The binder covers a helical surface of 4-carboxymuconolactone decarboxylase, where a small nonpolar patch lies among arginines, lysines and acidic residues. It is a 90-residue minibinder that meets this surface with its first two helices and the loop between them.

Target sequence: MSDKSRYEIGMEVRRAVLGDAHVDRAEAAKNPLDAPFQSLITEAAWGTVWASDAISRRERSMLTLALLAATGNFDEIPMHVRACVNTGASKTDVMEVFQHVAIYAGVPRANHAIKLAKATFAEMEARS

Starting binder: GLSEEDIATFIAVMELVLAQEEADEAAGADAFGLTEEERMEELFETLVIVAKEIFEDDLEAADGEAYDESMDFIERLVRSRIDDFFRRRR

Co-folded model of the target and the binder:
Amino acid sequence: MSDKSRYEIGMEVRRAVLGDAHVDRAEAAKNPLDAPFQSLITEAAWGTVWASDAISRRERSMLTLALLAATGNFDEIPMHVRACVNTGASKTDVMEVFQHVAIYAGVPRANHAIKLAKATFAEMEARS
Amino acid sequence: GLSEEDIATFIAVMELVLAQEEADEAAGADAFGLTEEERMEELFETLVIVAKEIFEDDLEAADGEAYDESMDFIERLVRSRIDDFFRRRR
Repeated sequence: MSDKSRYEIGMEVRRAVLGDAHVDRAEAAKNPLDAPFQSLITEAAWGTVWASDAISRRERSMLTLALLAATGNFDEIPMHVRACVNTGASKTDVMEVFQHVAIYAGVPRANHAIKLAKATFAEMEARS
Repeated sequence: GLSEEDIATFIAVMELVLAQEEADEAAGADAFGLTEEERMEELFETLVIVAKEIFEDDLEAADGEAYDESMDFIERLVRSRIDDFFRRRR
């Protein structure tokens, strides 16, 4: 097999998780000012953490959604809900994640995350 | 500006979100004790986030003035629809 850089591995994993259309848009919008940051994230998040098979991509999606909701990073939730199509986390898995968030991080954040997930599911169905 | 196809998609999604809000209320599922104003704010934040996802291409391509005009349109659309939703229920 070819020797792939961590960046190349990261781009492959990023596309597999987030989808080619999403990544194509992000790459087209790339700005020289933040290019070093984008490379760091591609190598670290995608090329190192997500590239590991120590746990499944389904499990990583569930962890990610829990952390985003618990920390109030709601802007990122729709993208990671969409990613569940590729990682194998079901709609039921997503709801179970947010029940867990409600217990350990608070009901208001969990409720907001649930509303975003429902809205994202509705958009995906409308576009299908 | 914002594409007509994406505007139609966003309007359809917004109506589904509000229909779900109505169903949850009818089922007694909104257990937080939130005021009407707090519920309106939460819906506003939710729908603006969804709009940014739907209109991502147009917003990323927009310069500063075009971006601001697009966001103003989105926020006014969402606010107007939320206001109408709650007004009908009073």

Each design adds substitutions to the working design, meaning the best so far, which is initially the starting binder. All structures and binding effects here are computed estimates that experiments would have to confirm.

## Design 1: E45H, T46L, I49H

Predicted binding strength for the E45H, T46L, I49H variant is lower than for the starting binder. On binder helix 2, E45 originally grazes target H112, T46 hydrogen-bonds to it, and I49 nestles among target F74, D75, P78 and L116. The variant cannot be placed reliably, so a poor match between polar histidine and that largely nonpolar patch is only one possible cause.

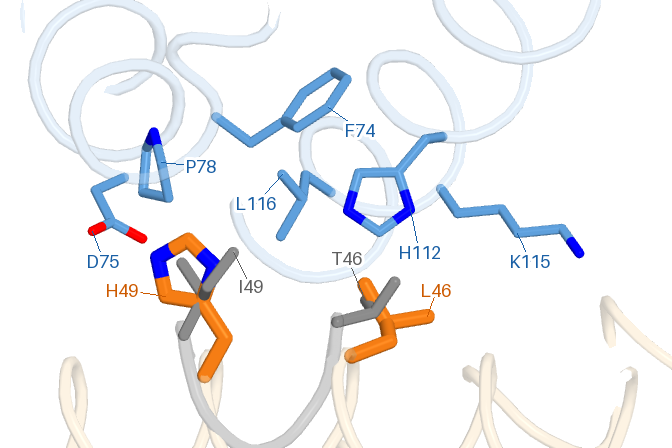
I49H and T46L near target F74, P78, H112 and L116, with old side chains gray, new ones orange and target residues blue. These views use one predicted model apiece and draw its polar contacts as dashes; the discussion ignores those that don't recur across predictions.

## Design 2: E56R, E60A

The E56R, E60A variant is modelled as a far better binder than the starting one and becomes the working design. On helix 2, position 56 trades a salt bridge with target R25 for one with target E123, while A60 settles against R25. These gains apparently outweigh placing a positive charge near target R25, R82 and R127, though neither substitution can be credited alone.

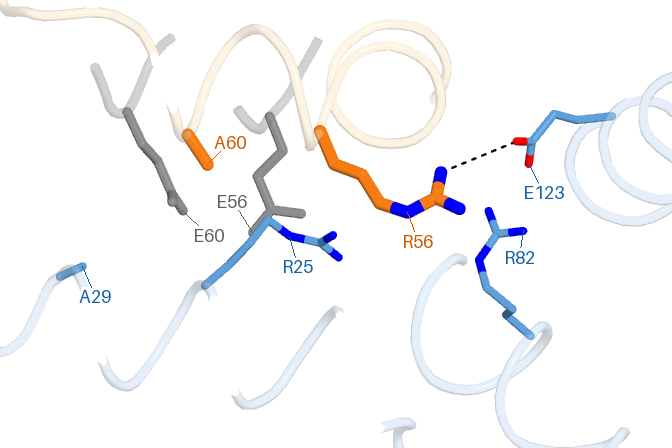
E56R and E60A with target R25, A29, R82 and E123.

## Design 3: E42Y, D57Q

The predicted outcome of E42Y with D57Q is a large loss of binding. In the working design, these helix 2 acids form salt bridges with target K115 and R25, respectively. The variant has no dependable placement, plausibly because neutral side chains cannot replace either charge pair.

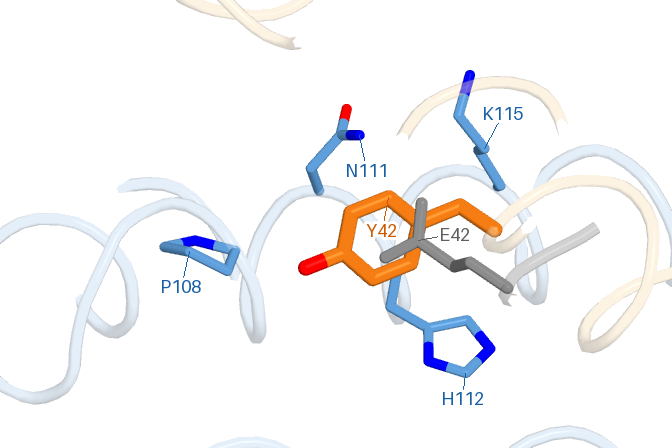
E42Y with target P108, N111, H112 and K115.

## Design 4: D6F, L16F

In terms of computed binding, D6F with L16F is a step backward from the working design. On helix 1, F16 reaches target K118 and A122, where leucine only brushed A122. However, F6 merely rests against target R127, where aspartate made a salt bridge, and binder R56 loses its bridge to target E123. The added nonpolar contact seems insufficient compensation.

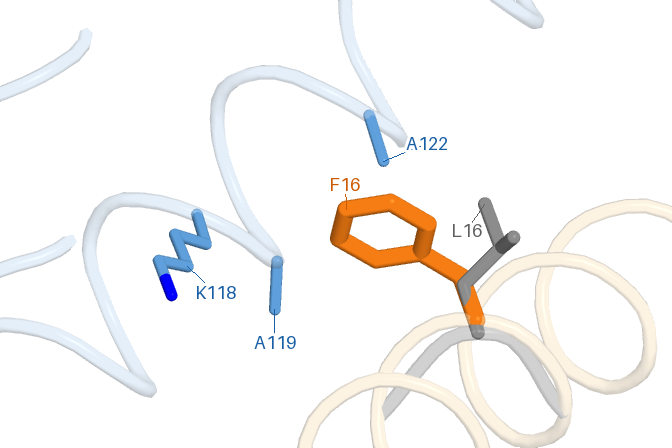
L16F with target K118, A119 and A122.

## Design 5: Q20N, T46I

Relative to the working design, Q20N with T46I makes the predicted interaction stronger, and both are carried forward. Binder position 20, on helix 1, only skims target K118 either way. Position 46 gives up its hydrogen bond to target H112 but now lies against H112, K115 and L116, while binder E42 gains a hydrogen bond to H112. Isoleucine keeps threonine's branched shape and adds nonpolar surface, a likely but unisolated source of the gain.

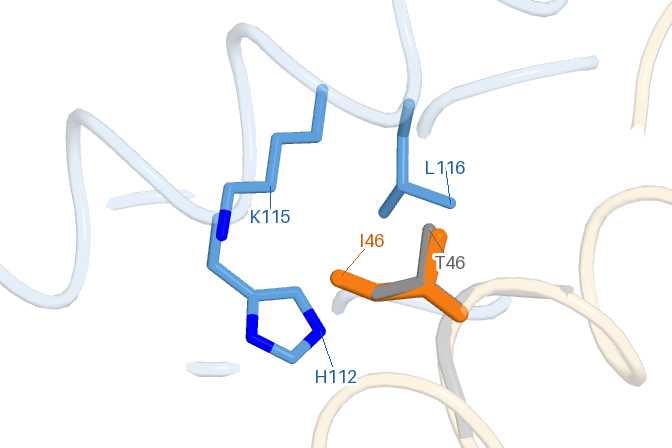
T46I with target H112, K115 and L116.

## Design 6: D6Y, F32L, I49F

Together, D6Y, F32L and I49F are expected to make a far poorer binder than the working design. Y6 loses the salt bridge to target R127, and L32, in the loop, loses target P108. F49 retains only target D75, suggesting that a rigid ring cannot settle where isoleucine does, although all three changes may contribute.

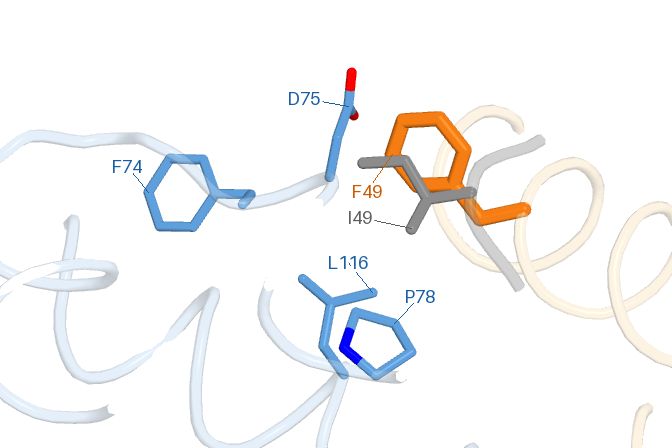
I49F with target F74, D75, P78 and L116.

## Design 7: T9D, E42S, I49Y

Modelled binding strength for the T9D, E42S, I49Y variant is far lower than for the working design. D9, on helix 1, gains a salt bridge to target R127. S42 still hydrogen-bonds to target H112 but has no charge to pair with K115, and Y49 loses target P78. Binder R56 also loses its bridge to target E123. The losses appear to dominate.

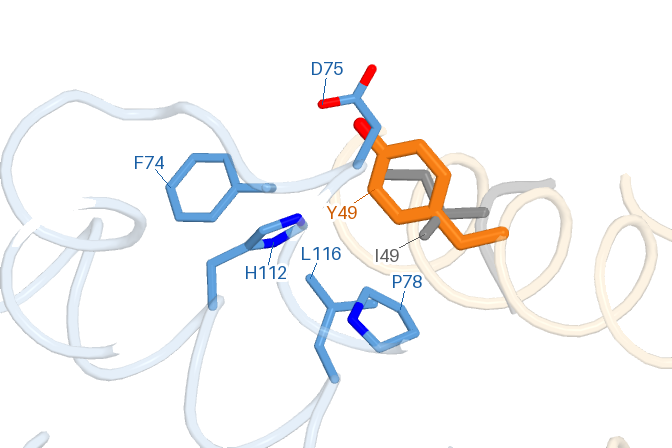
I49Y with target F74, D75, P78, H112 and L116.

## Design 8: E45N, I54P

The E45N, I54P variant is predicted to be a much worse binder than the working design. N45 gives up only a faint contact with target H112. I54, however, lies against target E123 and hydrogen-bonds through its backbone to R127, whereas proline just grazes E123. Proline probably distorts helix 2, and binder D6 and V13 on helix 1 lose contacts too.

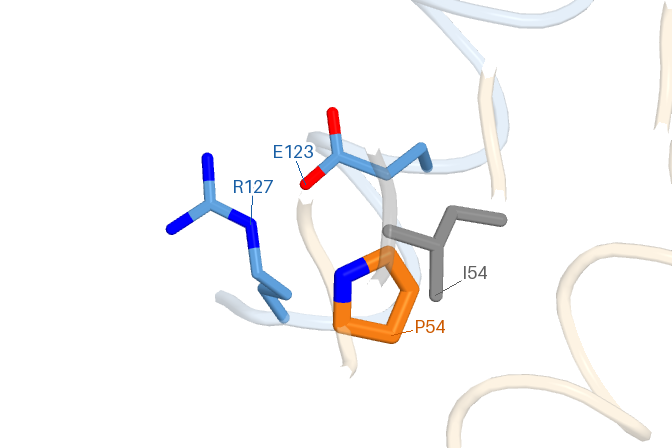
I54P with target E123 and R127.

## Design 9: F32G, R56E

The computed outcome of F32G with R56E is a loss of binding. Glycine removes the ring that covers target V107, P108 and N111. E56 pairs with target R25 again, at the expense of the E123 bridge, and binder A60 loses its contact with R25. Either substitution could account for the decline.

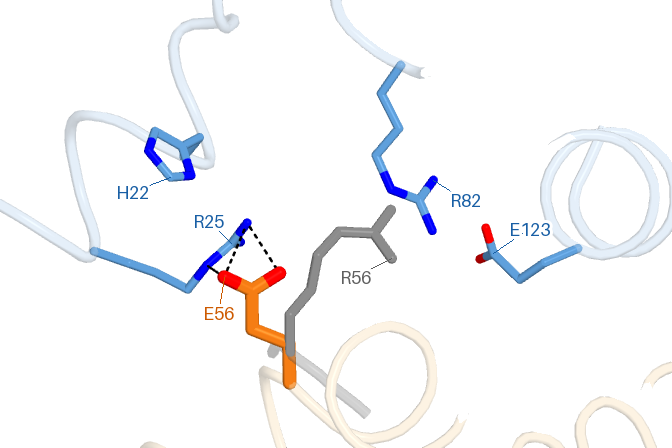
R56E with target H22, R25, R82 and E123.

## Design 10: A12E, L16Q, F55V

In terms of predicted binding, the combination of A12E, L16Q and F55V is an improvement, and all three join the working design. On helix 1, E12 and Q16 only brush target A126 and A122, respectively, while position 55 on helix 2 makes no lasting target contact before or after. Binder T9 now rests against target R127, but the contacts do not clearly explain the gain.

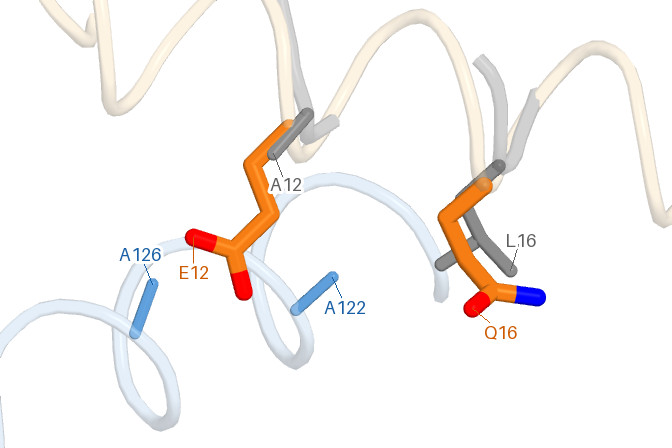
L16Q and A12E with target A122 and A126.

## Design 11: I49M, E53I

Relative to the working design, I49M with E53I makes the modelled interaction much weaker. M49 loses target F74. One helical turn along, I53 keeps target P78 but loses R82, with which glutamate formed a salt bridge. Nonpolar character alone seems inadequate here, where shape and charge probably both matter.

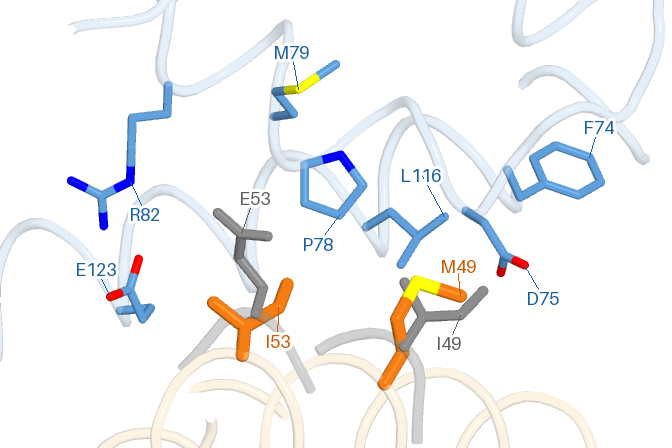
I49M and E53I with target F74, D75, P78, R82 and L116.

## Design 12: D6A, T9D, I46R

D6A, T9D and I46R are predicted to make a far poorer binder than the working design. No trustworthy bound arrangement emerges, so only the old contacts offer clues. Alanine removes the acid paired with target R127, which D9 might replace, while R46 would put a long, positive side chain beside target K115 and nonpolar L116.

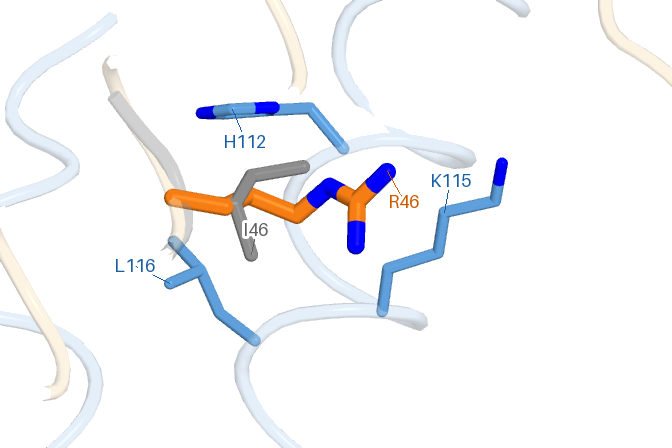
I46R with target H112, K115 and L116.

## Design 13: V17W, I46W, I54K

Expected binding strength for the V17W, I46W, I54K variant is far below that of the working design. Its placement is uncertain. Tryptophans may be too large where binder V17 meets target A119 and binder I46 meets target H112, K115 and L116. Any attraction between the new K54 and target E123 apparently cannot compensate.

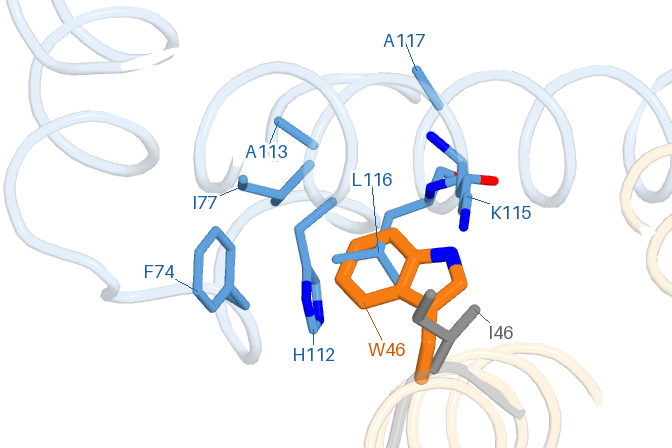
I46W, laid onto the earlier design's pose, with target F74, H112, K115 and L116.

## Design 14: D6K, D58E

The D6K, D58E variant is computed to be a much worse binder than the working design. Position 58, on helix 2, has no persistent target contact with either acid. K6 replaces the salt bridge to target R127 with a glancing contact between like charges, and binder T9, V50 and R56 also lose contacts. The charge reversal is the likelier cause.

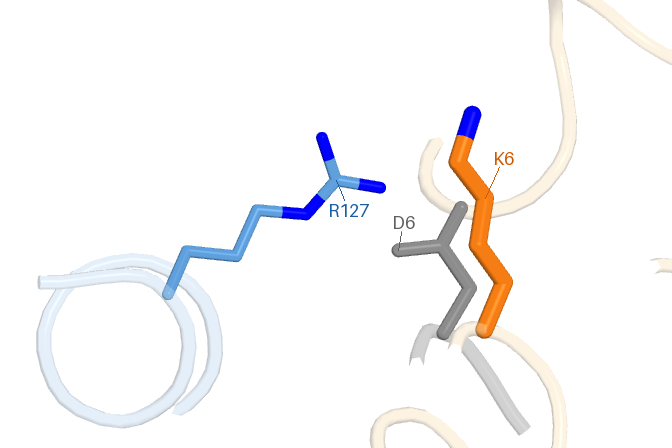
D6K with target R127.

## Design 15: E12I, V13H, A60S

The predicted outcome of E12I, V13H and A60S is a large loss of binding. I12 gives up a slight contact with target A126, H13 keeps target A122 and E123 but loses A119, and S60 leaves target R25. Binder D6 and T9 also lose their hold on target R127, suggesting that the larger histidine may displace helix 1.

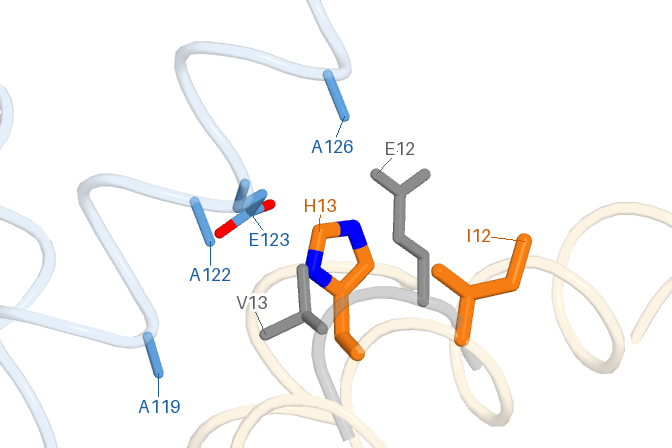
V13H and E12I with target A119, A122, E123 and A126.

## Design 16: V13M, E42Y, I49E

In terms of modelled binding, the combination of V13M, E42Y and I49E is a large step backward. The variant finds no reliable position on the target. Methionine may crowd valine's site at target A119, tyrosine cannot keep the salt bridge to target K115, and glutamate would bring negative charge into the nonpolar patch beside target D75.

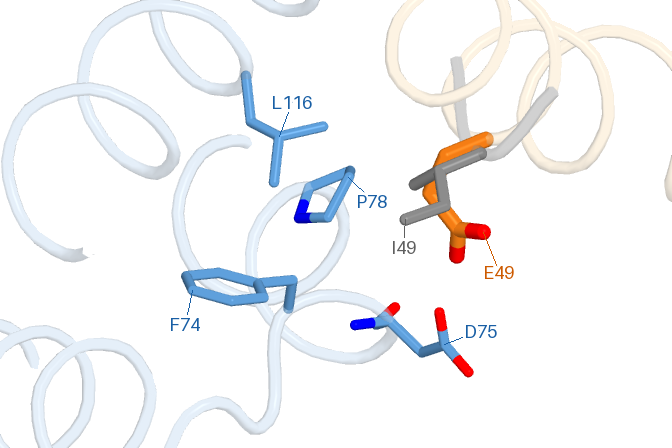
I49E with target F74, D75, P78 and L116.

## Design 17: F32T, I49L, D57Y

Relative to the working design, F32T, I49L and D57Y make the predicted interaction far weaker. T32 loses target V107 and only skims N111, while Y57 exchanges the salt bridge to target R25 for light contacts. Even leucine, an isomer of isoleucine, loses target P78 at position 49, hinting that branching matters, though its share of the loss is unknown.

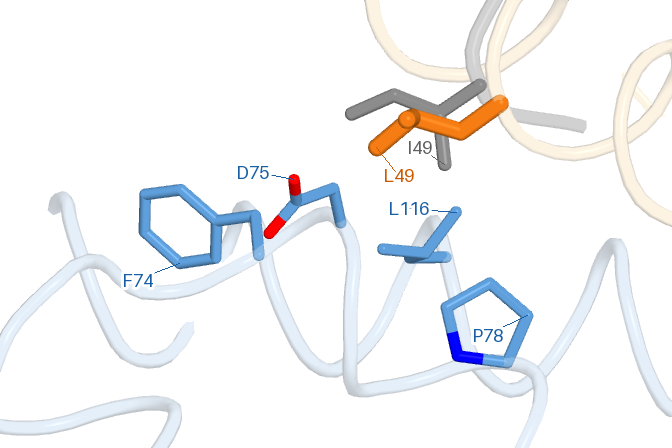
I49L with target F74, D75, P78 and L116.

## The final design and what the target favors

The best design overall is design 10, which carries A12E, L16Q, Q20N, T46I, F55V, E56R and E60A. It is predicted to bind far better than the starting binder, with a confidently modelled interface.

Final binder: GLSEEDIATFIEVMEQVLANEEADEAAGADAFGLTEEERMEELFEILVIVAKEIVRDDLAAADGEAYDESMDFIERLVRSRIDDFFRRRR

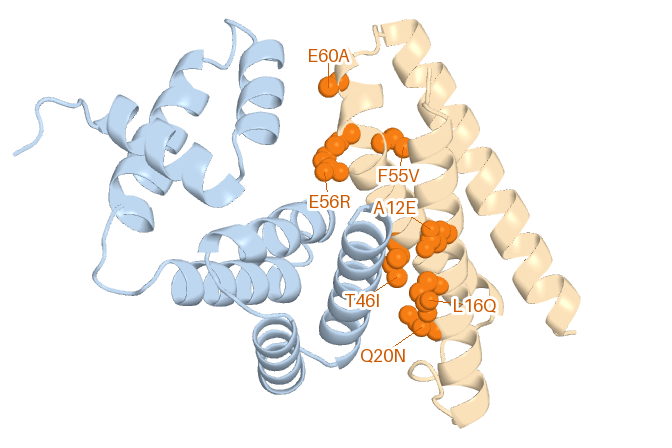
The whole final complex, with the target pale blue, the binder pale orange and side chains that differ from the start as orange spheres.

The predictions favor a center of compact, branched, nonpolar side chains: binder I49 against target F74, P78 and L116, binder I46 against target H112, K115 and L116, and binder V13, V17 and V50 around target A119. Farther out, they favor the ring of binder F32 over target V107 and N111, binder I54 beside target E123, and the small binder A60 against target R25.

Around that center, the predictions favor complementary charges. Binder D6 pairs with target R127, binder E21 and E42 with target K115, binder E53 with target R82, binder D57 with target R25, and binder R56 with target E123.

Because the substitutions come in groups, preferences at single positions remain inferences. With that caution, the predictions argue against removing the acids at binder positions 6, 42, 53 and 57, putting bulky or charged residues in the center, shrinking F32, introducing proline into helix 2, or replacing I49, even with a close relative.